The target is a transcriptional coactivator p15 (PC4) C-terminal domain-containing protein from Lacibacter.

Target sequence: MSSNSFHIMVETKTKGKFRMEVEHYYSSAQVERFKIKGKNDRYILMEKRLDLKRQPWKVTKVDINTSNYQEAAMALRDMQDAIDSYLNQKGNKKEP

Starting nanobody, numbered sequentially along the chain: EVQLVESGGGLVQAGGSLRLSCVASGIDVEFEILAWYRQPPGNERDWVATIIDEVTLYADSVKGRFTVSRDNAKNTLYLQMNSLEPEDTATYYCWDKDDGIWGQGTLVTVSS

Structure prediction before any mutation:
Amino acid sequence: MSSNSFHIMVETKTKGKFRMEVEHYYSSAQVERFKIKGKNDRYILMEKRLDLKRQPWKVTKVDINTSNYQEAAMALRDMQDAIDSYLNQKGNKKEP
Amino acid sequence: EVQLVESGGGLVQAGGSLRLSCVASGIDVEFEILAWYRQPPGNERDWVATIIDEVTLYADSVKGRFTVSRDNAKNTLYLQMNSLEPEDTATYYCWDKDDGIWGQGTLVTVSS
């Protein structure tokens, strides 16, 4: 596991909780980018704009197998919230 | 108050095309996770398509035939349905993920 990889827990209404590996693969003063790993080397890409206060998250790619599309779409905000929670704990600083 | 109003449903022959609209108020379609679902007669509601930011996702049964899009200036979500089949007959609903709000639905009937 690289130093920039971590796990999040995502809860769905139909499948319960599941663990996803996340790679924080890019960081700058303006943007951070994350790869959320799925099965068979498939993944979701997201970025968070650090210069925006409202709606800083953007989903830039969803590449997962078809059996997971509906559940992934329903859980995208939960994934963002889980990444935010992880980063807030790790940073030990106030977050907006 | 968040409201979603679907329109554009009707009777169409198999092989035909139809465009559904979902006009939103109380939210900005540009920033929401929005979806189309459908409920065939006597069946449960099935997911059809989702749009979020720059990404569109489709159920296998409609992939290549249906296209979801939005017009942010009109605050409207669209579903373009091509190559329609009788199995596409259903009431179609738009849905906002964050609010959990559904529209009233618009009926699409595809005749052979």

All structures and outcomes described here are computed predictions, and none has been checked by experiment.

## Round 1: I33M+L57T

Binder I33, in CDR1, lies against target R77, while L57, in CDR2, touches target V62 and Y69. I33M+L57T scores below the starting nanobody, which remains the working design. The variant cannot be placed reliably on the target, so its contacts are unknown. Threonine may be too short and polar to replace leucine against valine and tyrosine, although either mutation could be responsible.

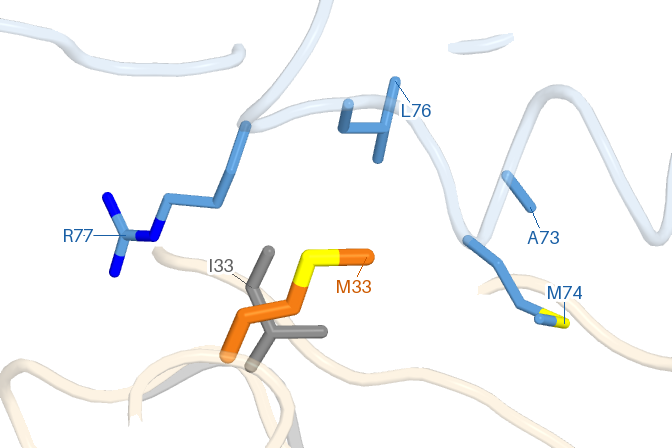
I33M beside target A73, M74, L76 and R77, with the old side chain gray, the new one orange and target residues blue. In every panel, a dashed line is a polar contact in that particular model; the discussion ignores those that don't recur across predictions.

## Round 2: I33L+L57R+K97R

The same binder positions change again, together with CDR3 residue K97, which rests on target M74. This variant ranks lower and has no dependable binding geometry. One plausible cost is that R57 brings a charge to a largely nonpolar patch, where little would compensate for its loss of hydration.

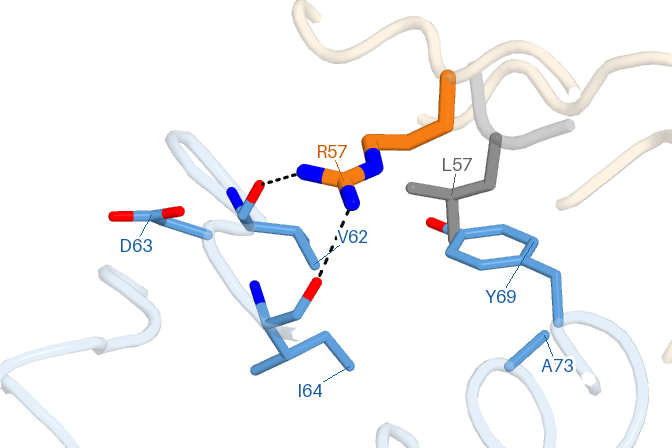
L57R near target V62, Y69 and A73.

## Round 3: F31S+D53T

Binder F31, in CDR1, contacts target Q55 and hydrogen-bonds through its backbone to target R77. In CDR2, D53 touches target K58 and hydrogen-bonds to the backbone of target V59. The pair of mutations is expected to hurt, and no clear complex emerges. Serine gives up the aromatic surface, and threonine may not reproduce aspartate's hydrogen bond.

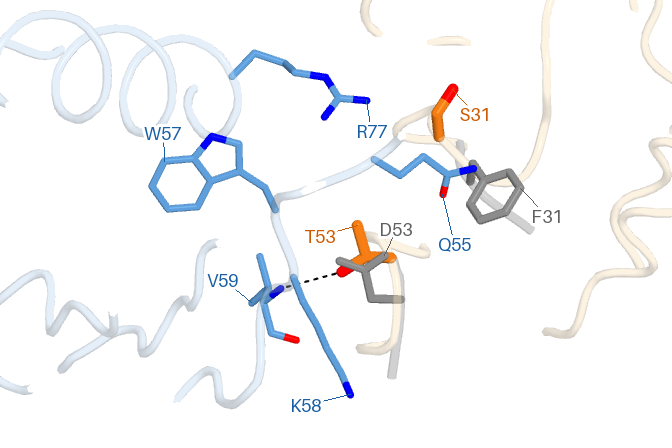
F31S+D53T with target Q55, K58, V59 and R77.

## Round 4: F31L+I52W

Leucine replaces the binder's ring beside target Q55, and tryptophan replaces CDR2 residue I52, which sits against target V59 and L76. The result is a poorer predicted binder whose position on the target is uncertain. Tryptophan may simply be too large here: a hydrophobic side chain helps only if it fits.

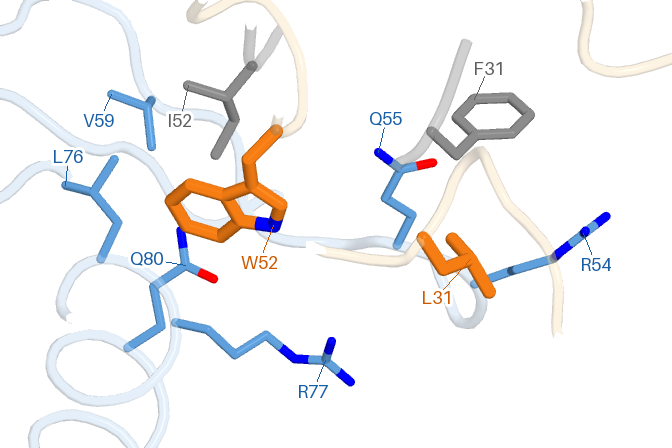
F31L+I52W with target Q55, V59, L76 and R77.

## Round 5: L57D+D98N

Binder L57 covers target V62 and Y69, and D98, in CDR3, forms a salt bridge with target R77. The double mutant scores below the working design. Its contacts cannot be assigned, but chemistry suggests two costs: aspartate puts a charge on a hydrophobic surface, and asparagine removes one that had a partner.

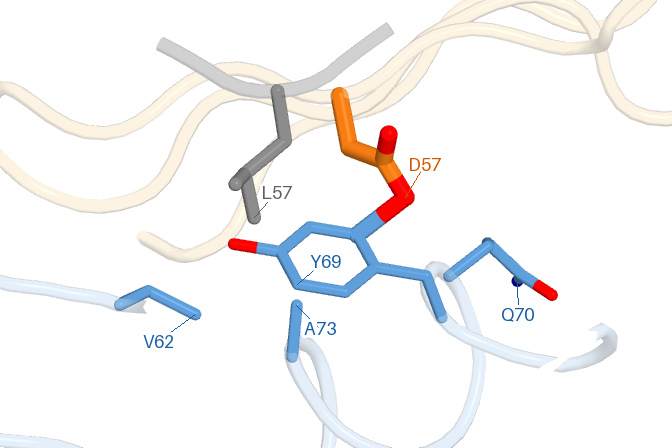
L57D beside target V62, Y69, Q70 and A73.

## Round 6: E54L+V55T+D98S

Binder E54 and D98 form salt bridges with target K58 and R77, respectively, while V55, in CDR2, lies along the target strand from V59 to V62. Changing all three gives a design that ranks lower, with no trustworthy placement. Losing the acids probably weakens attraction to this basic surface, and threonine, though shaped like valine, adds a hydroxyl that may lack a partner.

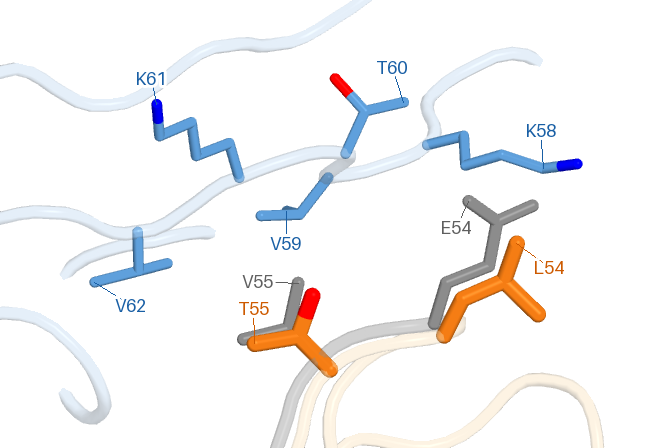
E54L+V55T, overlaid on the working design's pose, along target K58 to V62.

## Round 7: F31H+E32Y+D53E

Binder F31 meets target Q55 and R77, its neighbor E32 only grazes that arginine, and D53 engages target K58 and V59. These mutations are together expected to hurt, and the interface is left unresolved. Glutamate keeps the charge at position 53, but its extra methylene may carry the carboxylate past the target's backbone.

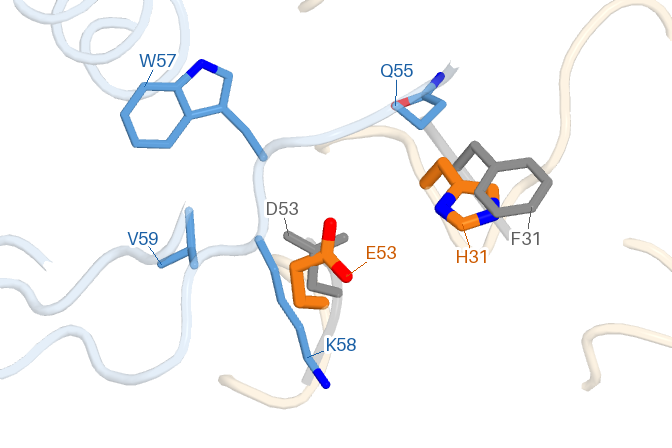
F31H+D53E with target Q55, W57, K58 and V59.

## Round 8: I33M+I52V

Two binder isoleucines change: I33, against target R77, and I52, against target V59 and L76. The variant scores above the starting nanobody and becomes the working design.

M33 reaches target L76 as well as R77, while the smaller V52 keeps only V59. Elsewhere, binder D53 gains packing with target V59, and binder L57 loses target Y69. Flexible methionine may take up space that valine leaves near the target helix. I33M also appeared in round 1, so its companion mutation evidently matters, but neither mutation here is tested alone.

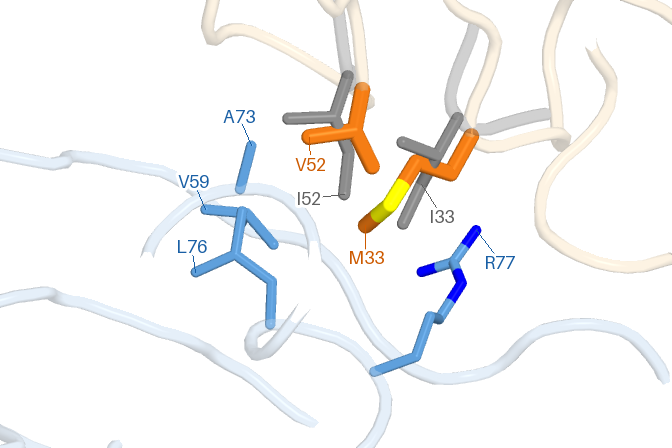
I33M+I52V with target V59, A73, L76 and R77.

## Round 9: F31L+V55L

In the working design, F31 touches target R54 and Q55 and keeps its backbone hydrogen bond to R77, while V55 still lines target V59 to V62. Placing leucine at both positions makes a far poorer predicted binder, with no reliable orientation. The longer side chain at 55 may push CDR2 off the strand, and losing the ring at 31 may add to the cost.

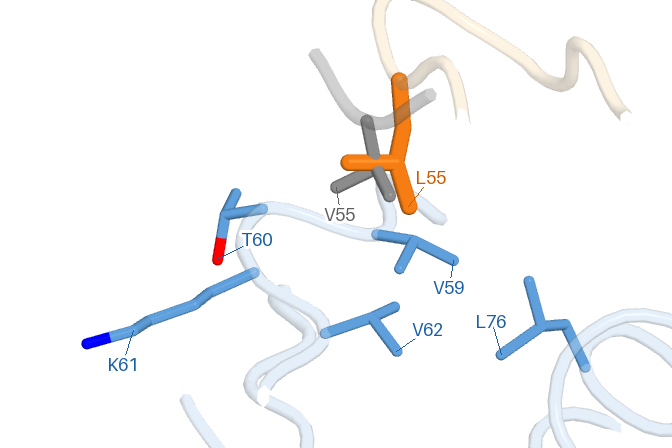
V55L beside target V59 to V62 and L76.

## Round 10: D28Q+V55M

Binder D28, in CDR1, now forms a salt bridge with target R54. It becomes glutamine, and the strand-facing V55 becomes methionine. The design ranks far lower, and its contacts cannot be read. Neutralizing the acid may contribute, and methionine may fit poorly where compact valine sat.

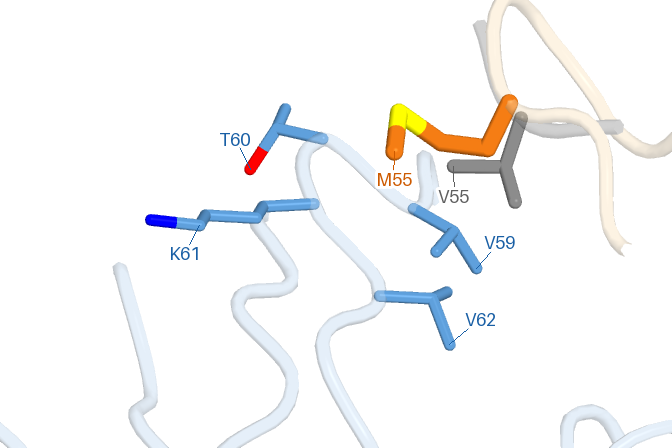
V55M along target V59, T60, K61 and V62.

## Round 11: D28Q+F31T+V55F

This round alters binder D28, paired with target R54; F31, against target R54 and Q55; and V55, on the target strand. It scores far below the working design and yields no credible complex. Phenylalanine plausibly crowds the strand, consistent with a snug site for valine, although the CDR1 mutations could also explain the drop.

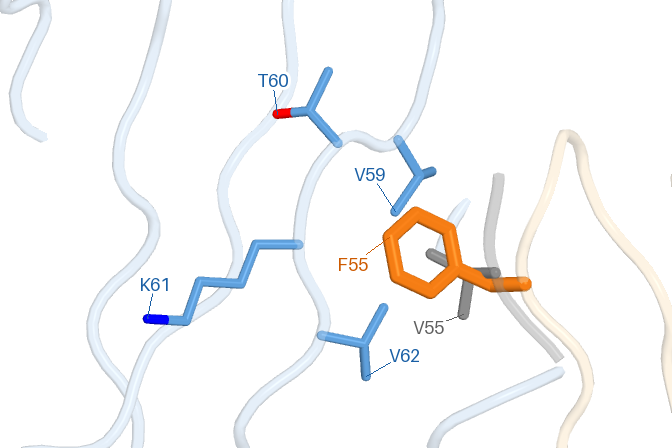
V55F beside target V59 to V62.

## Round 12: F31Y+E32H+K97Q

Binder F31 lies against target R54 and Q55, E32 brushes target R77, and K97 rests on target M74. The triple mutant is a better predicted binder and is carried forward.

Y31 retains target Q55, though not the R54 contact or the backbone bond to R77, and H32 remains peripheral. Q97 hydrogen-bonds to the backbone of target M74. Binder M33 gains target A73, while binder W95 loses target M74. Keeping a large ring at 31 while removing a positive charge near a basic surface may be favorable, but the contributions cannot be separated.

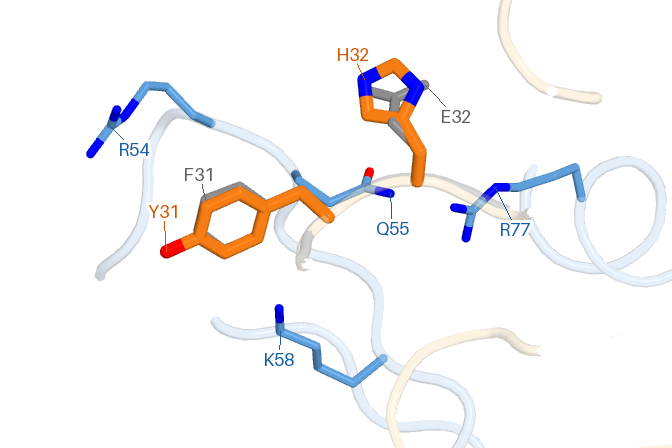
F31Y+E32H with target R54, Q55, K58 and R77.

## Round 13: D53N+E54V+D98E

Binder D53 now makes a salt bridge with target K58 as well as its hydrogen bond to V59. E54 scarcely reaches target V59, and D98 pairs with target R77. Mutating them together is expected to hurt greatly, and no dependable arrangement is found. Even conservative changes may be costly at ion pairs, since asparagine removes the charge and glutamate moves it.

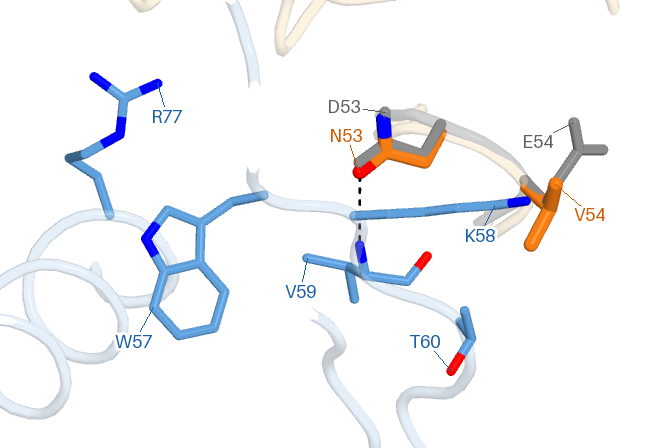
D53N+E54V with target K58, V59, T60 and R77.

## Round 14: D28T+H32D+L57Y

Binder D28 no longer has a consistent partner, H32 skims target R77, and L57 touches target V62 and A73. This combination ranks far lower, with its placement in doubt. Since L57 is the most engaged of these residues, a poor fit of the bulky tyrosine is a reasonable, though unproven, explanation.

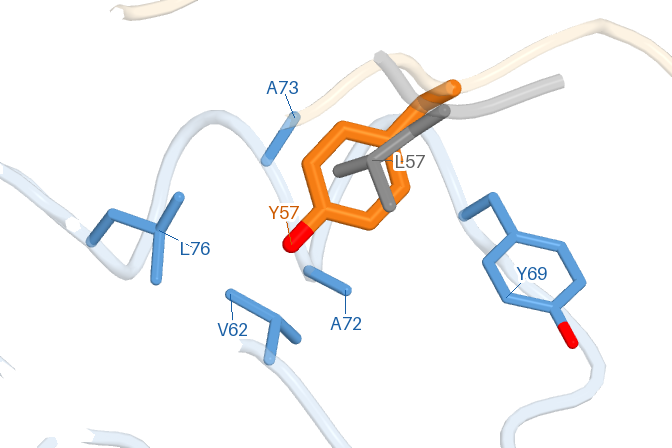
L57Y among target V62, Y69, A72, A73 and L76.

## Round 15: Y31K+T50Q+D53Y

Binder Y31 contacts target Q55, T50 in CDR2 sits against target A73, and D53 holds target K58 and V59. The variant scores far below the working design and has no well-defined interface. Lysine may be repelled by the target's nearby basic residues, while glutamine and tyrosine demand room where short side chains sufficed.

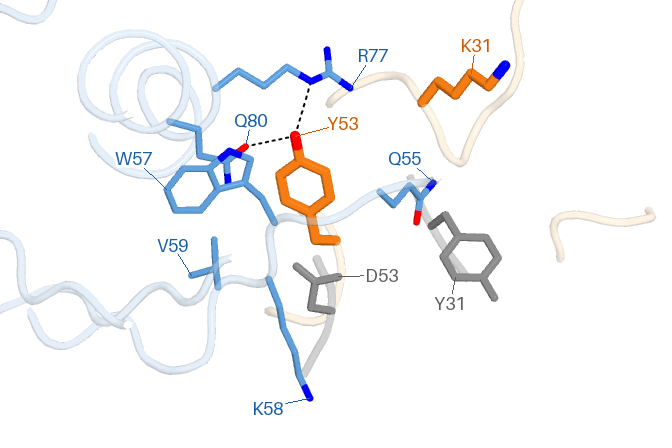
Y31K+D53Y with target Q55, K58, V59 and R77.

## Round 16: D28I+T56I

Isoleucine replaces binder D28 in CDR1 and T56 in CDR2, neither of which touches the target consistently. The variant ranks far higher and becomes the working design.

Neither isoleucine makes a lasting contact either. Elsewhere, binder L57 trades target A73 for Y69, framework D60 hydrogen-bonds to target T66, and W95 regains target M74, while Q97 loses its bond to that residue's backbone. These shifts do not readily explain so large a gain; an indirect effect on loop shape is possible.

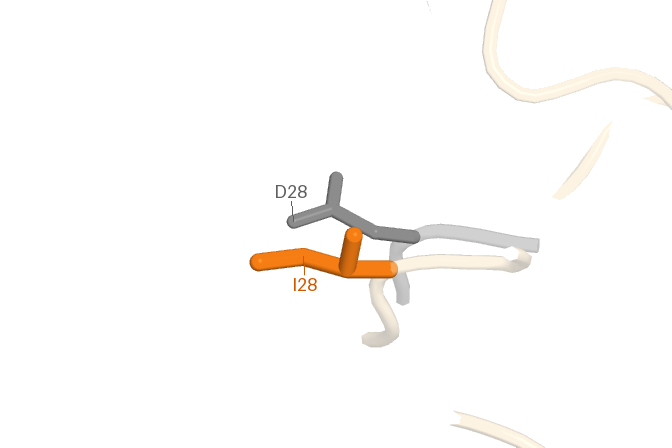
D28I, with no target residue close enough to be drawn.

## Round 17: Y31S+Y58F

Binder Y31 now lies against both R54 and Q55 of the target, and Y58, in CDR2, makes only glancing contact with target Y69. The result is a much poorer predicted binder. S31 keeps only target Q55, and F58 has no regular partner. Binder L57 and W95 also lose target Y69 and M74, respectively. The ring at 31 may help seat the whole nanobody, though the missing hydroxyl at 58 could matter too.

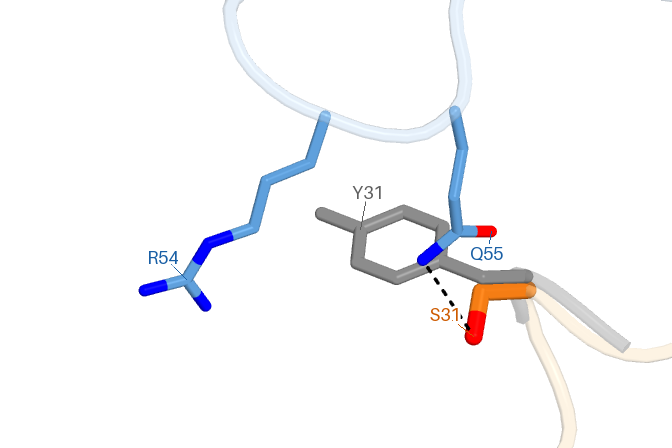
Y31S beside target R54 and Q55.

## Round 18: D53S+D98Y

Binder D53 touches target K58 and hydrogen-bonds to the V59 backbone, while D98 makes its salt bridge with target R77. The double mutant scores far below the working design.

S53 preserves the old contacts and adds packing with target V59. Y98 touches and hydrogen-bonds to target R77 and Q80, but the salt bridge is gone. Binder H32 takes over target Q55 from Y31, L57 takes over target A73 from M33, and V55 loses target V59. New neutral contacts apparently do not make up for the loss of acids facing lysine and arginine.

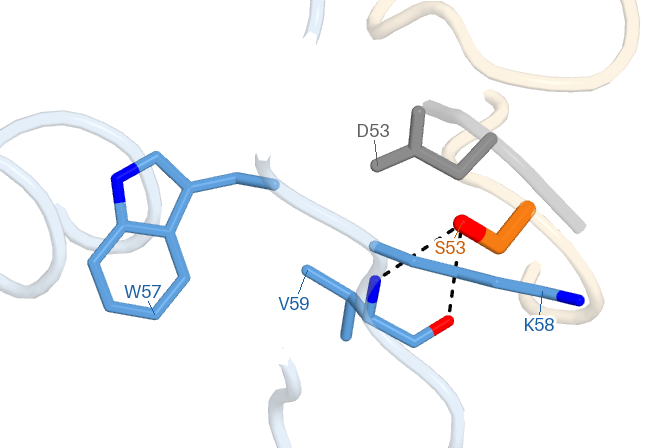
D53S beside target W57, K58 and V59.

## What the predictions favor

The best design is that of round 16, which carries D28I+F31Y+E32H+I33M+I52V+T56I+K97Q. It ranks far higher than the start, and its interface is predicted with confidence.

Its sequence: EVQLVESGGGLVQAGGSLRLSCVASGIIVEYHMLAWYRQPPGNERDWVATIVDEVILYADSVKGRFTVSRDNAKNTLYLQMNSLEPEDTATYYCWDQDDGIWGQGTLVTVSS

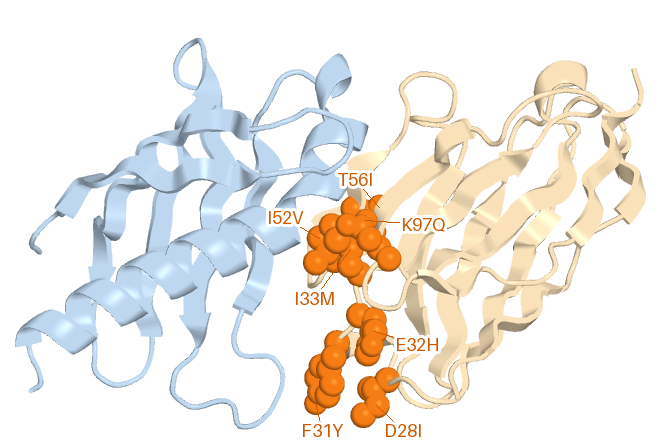
The whole final complex, with the target pale blue, the binder pale orange and side chains that differ from the start as orange spheres.

The predictions favor modestly sized nonpolar side chains against the target's strand and helix: binder V52 on target V59, V55 along target V59 to V62, L57 on target V62 and Y69, and M33 across target A73, L76 and R77. Binder W47, T50, D60, W95 and Q97 complete the contact with the helix. Around this core, they favor short acids at binder 53 and 98, facing target K58 and R77, and a large aromatic ring at 31, against target R54 and Q55. Isoleucines at binder 28 and 56 are favored as a pair, despite making no steady contact.

Because mutations always came in groups, the cautions are inferences. The predictions argue against enlarging binder 52 or 55, putting polar or charged residues at 55 or 57, removing the ring at 31, and replacing the aspartates at 53 and 98.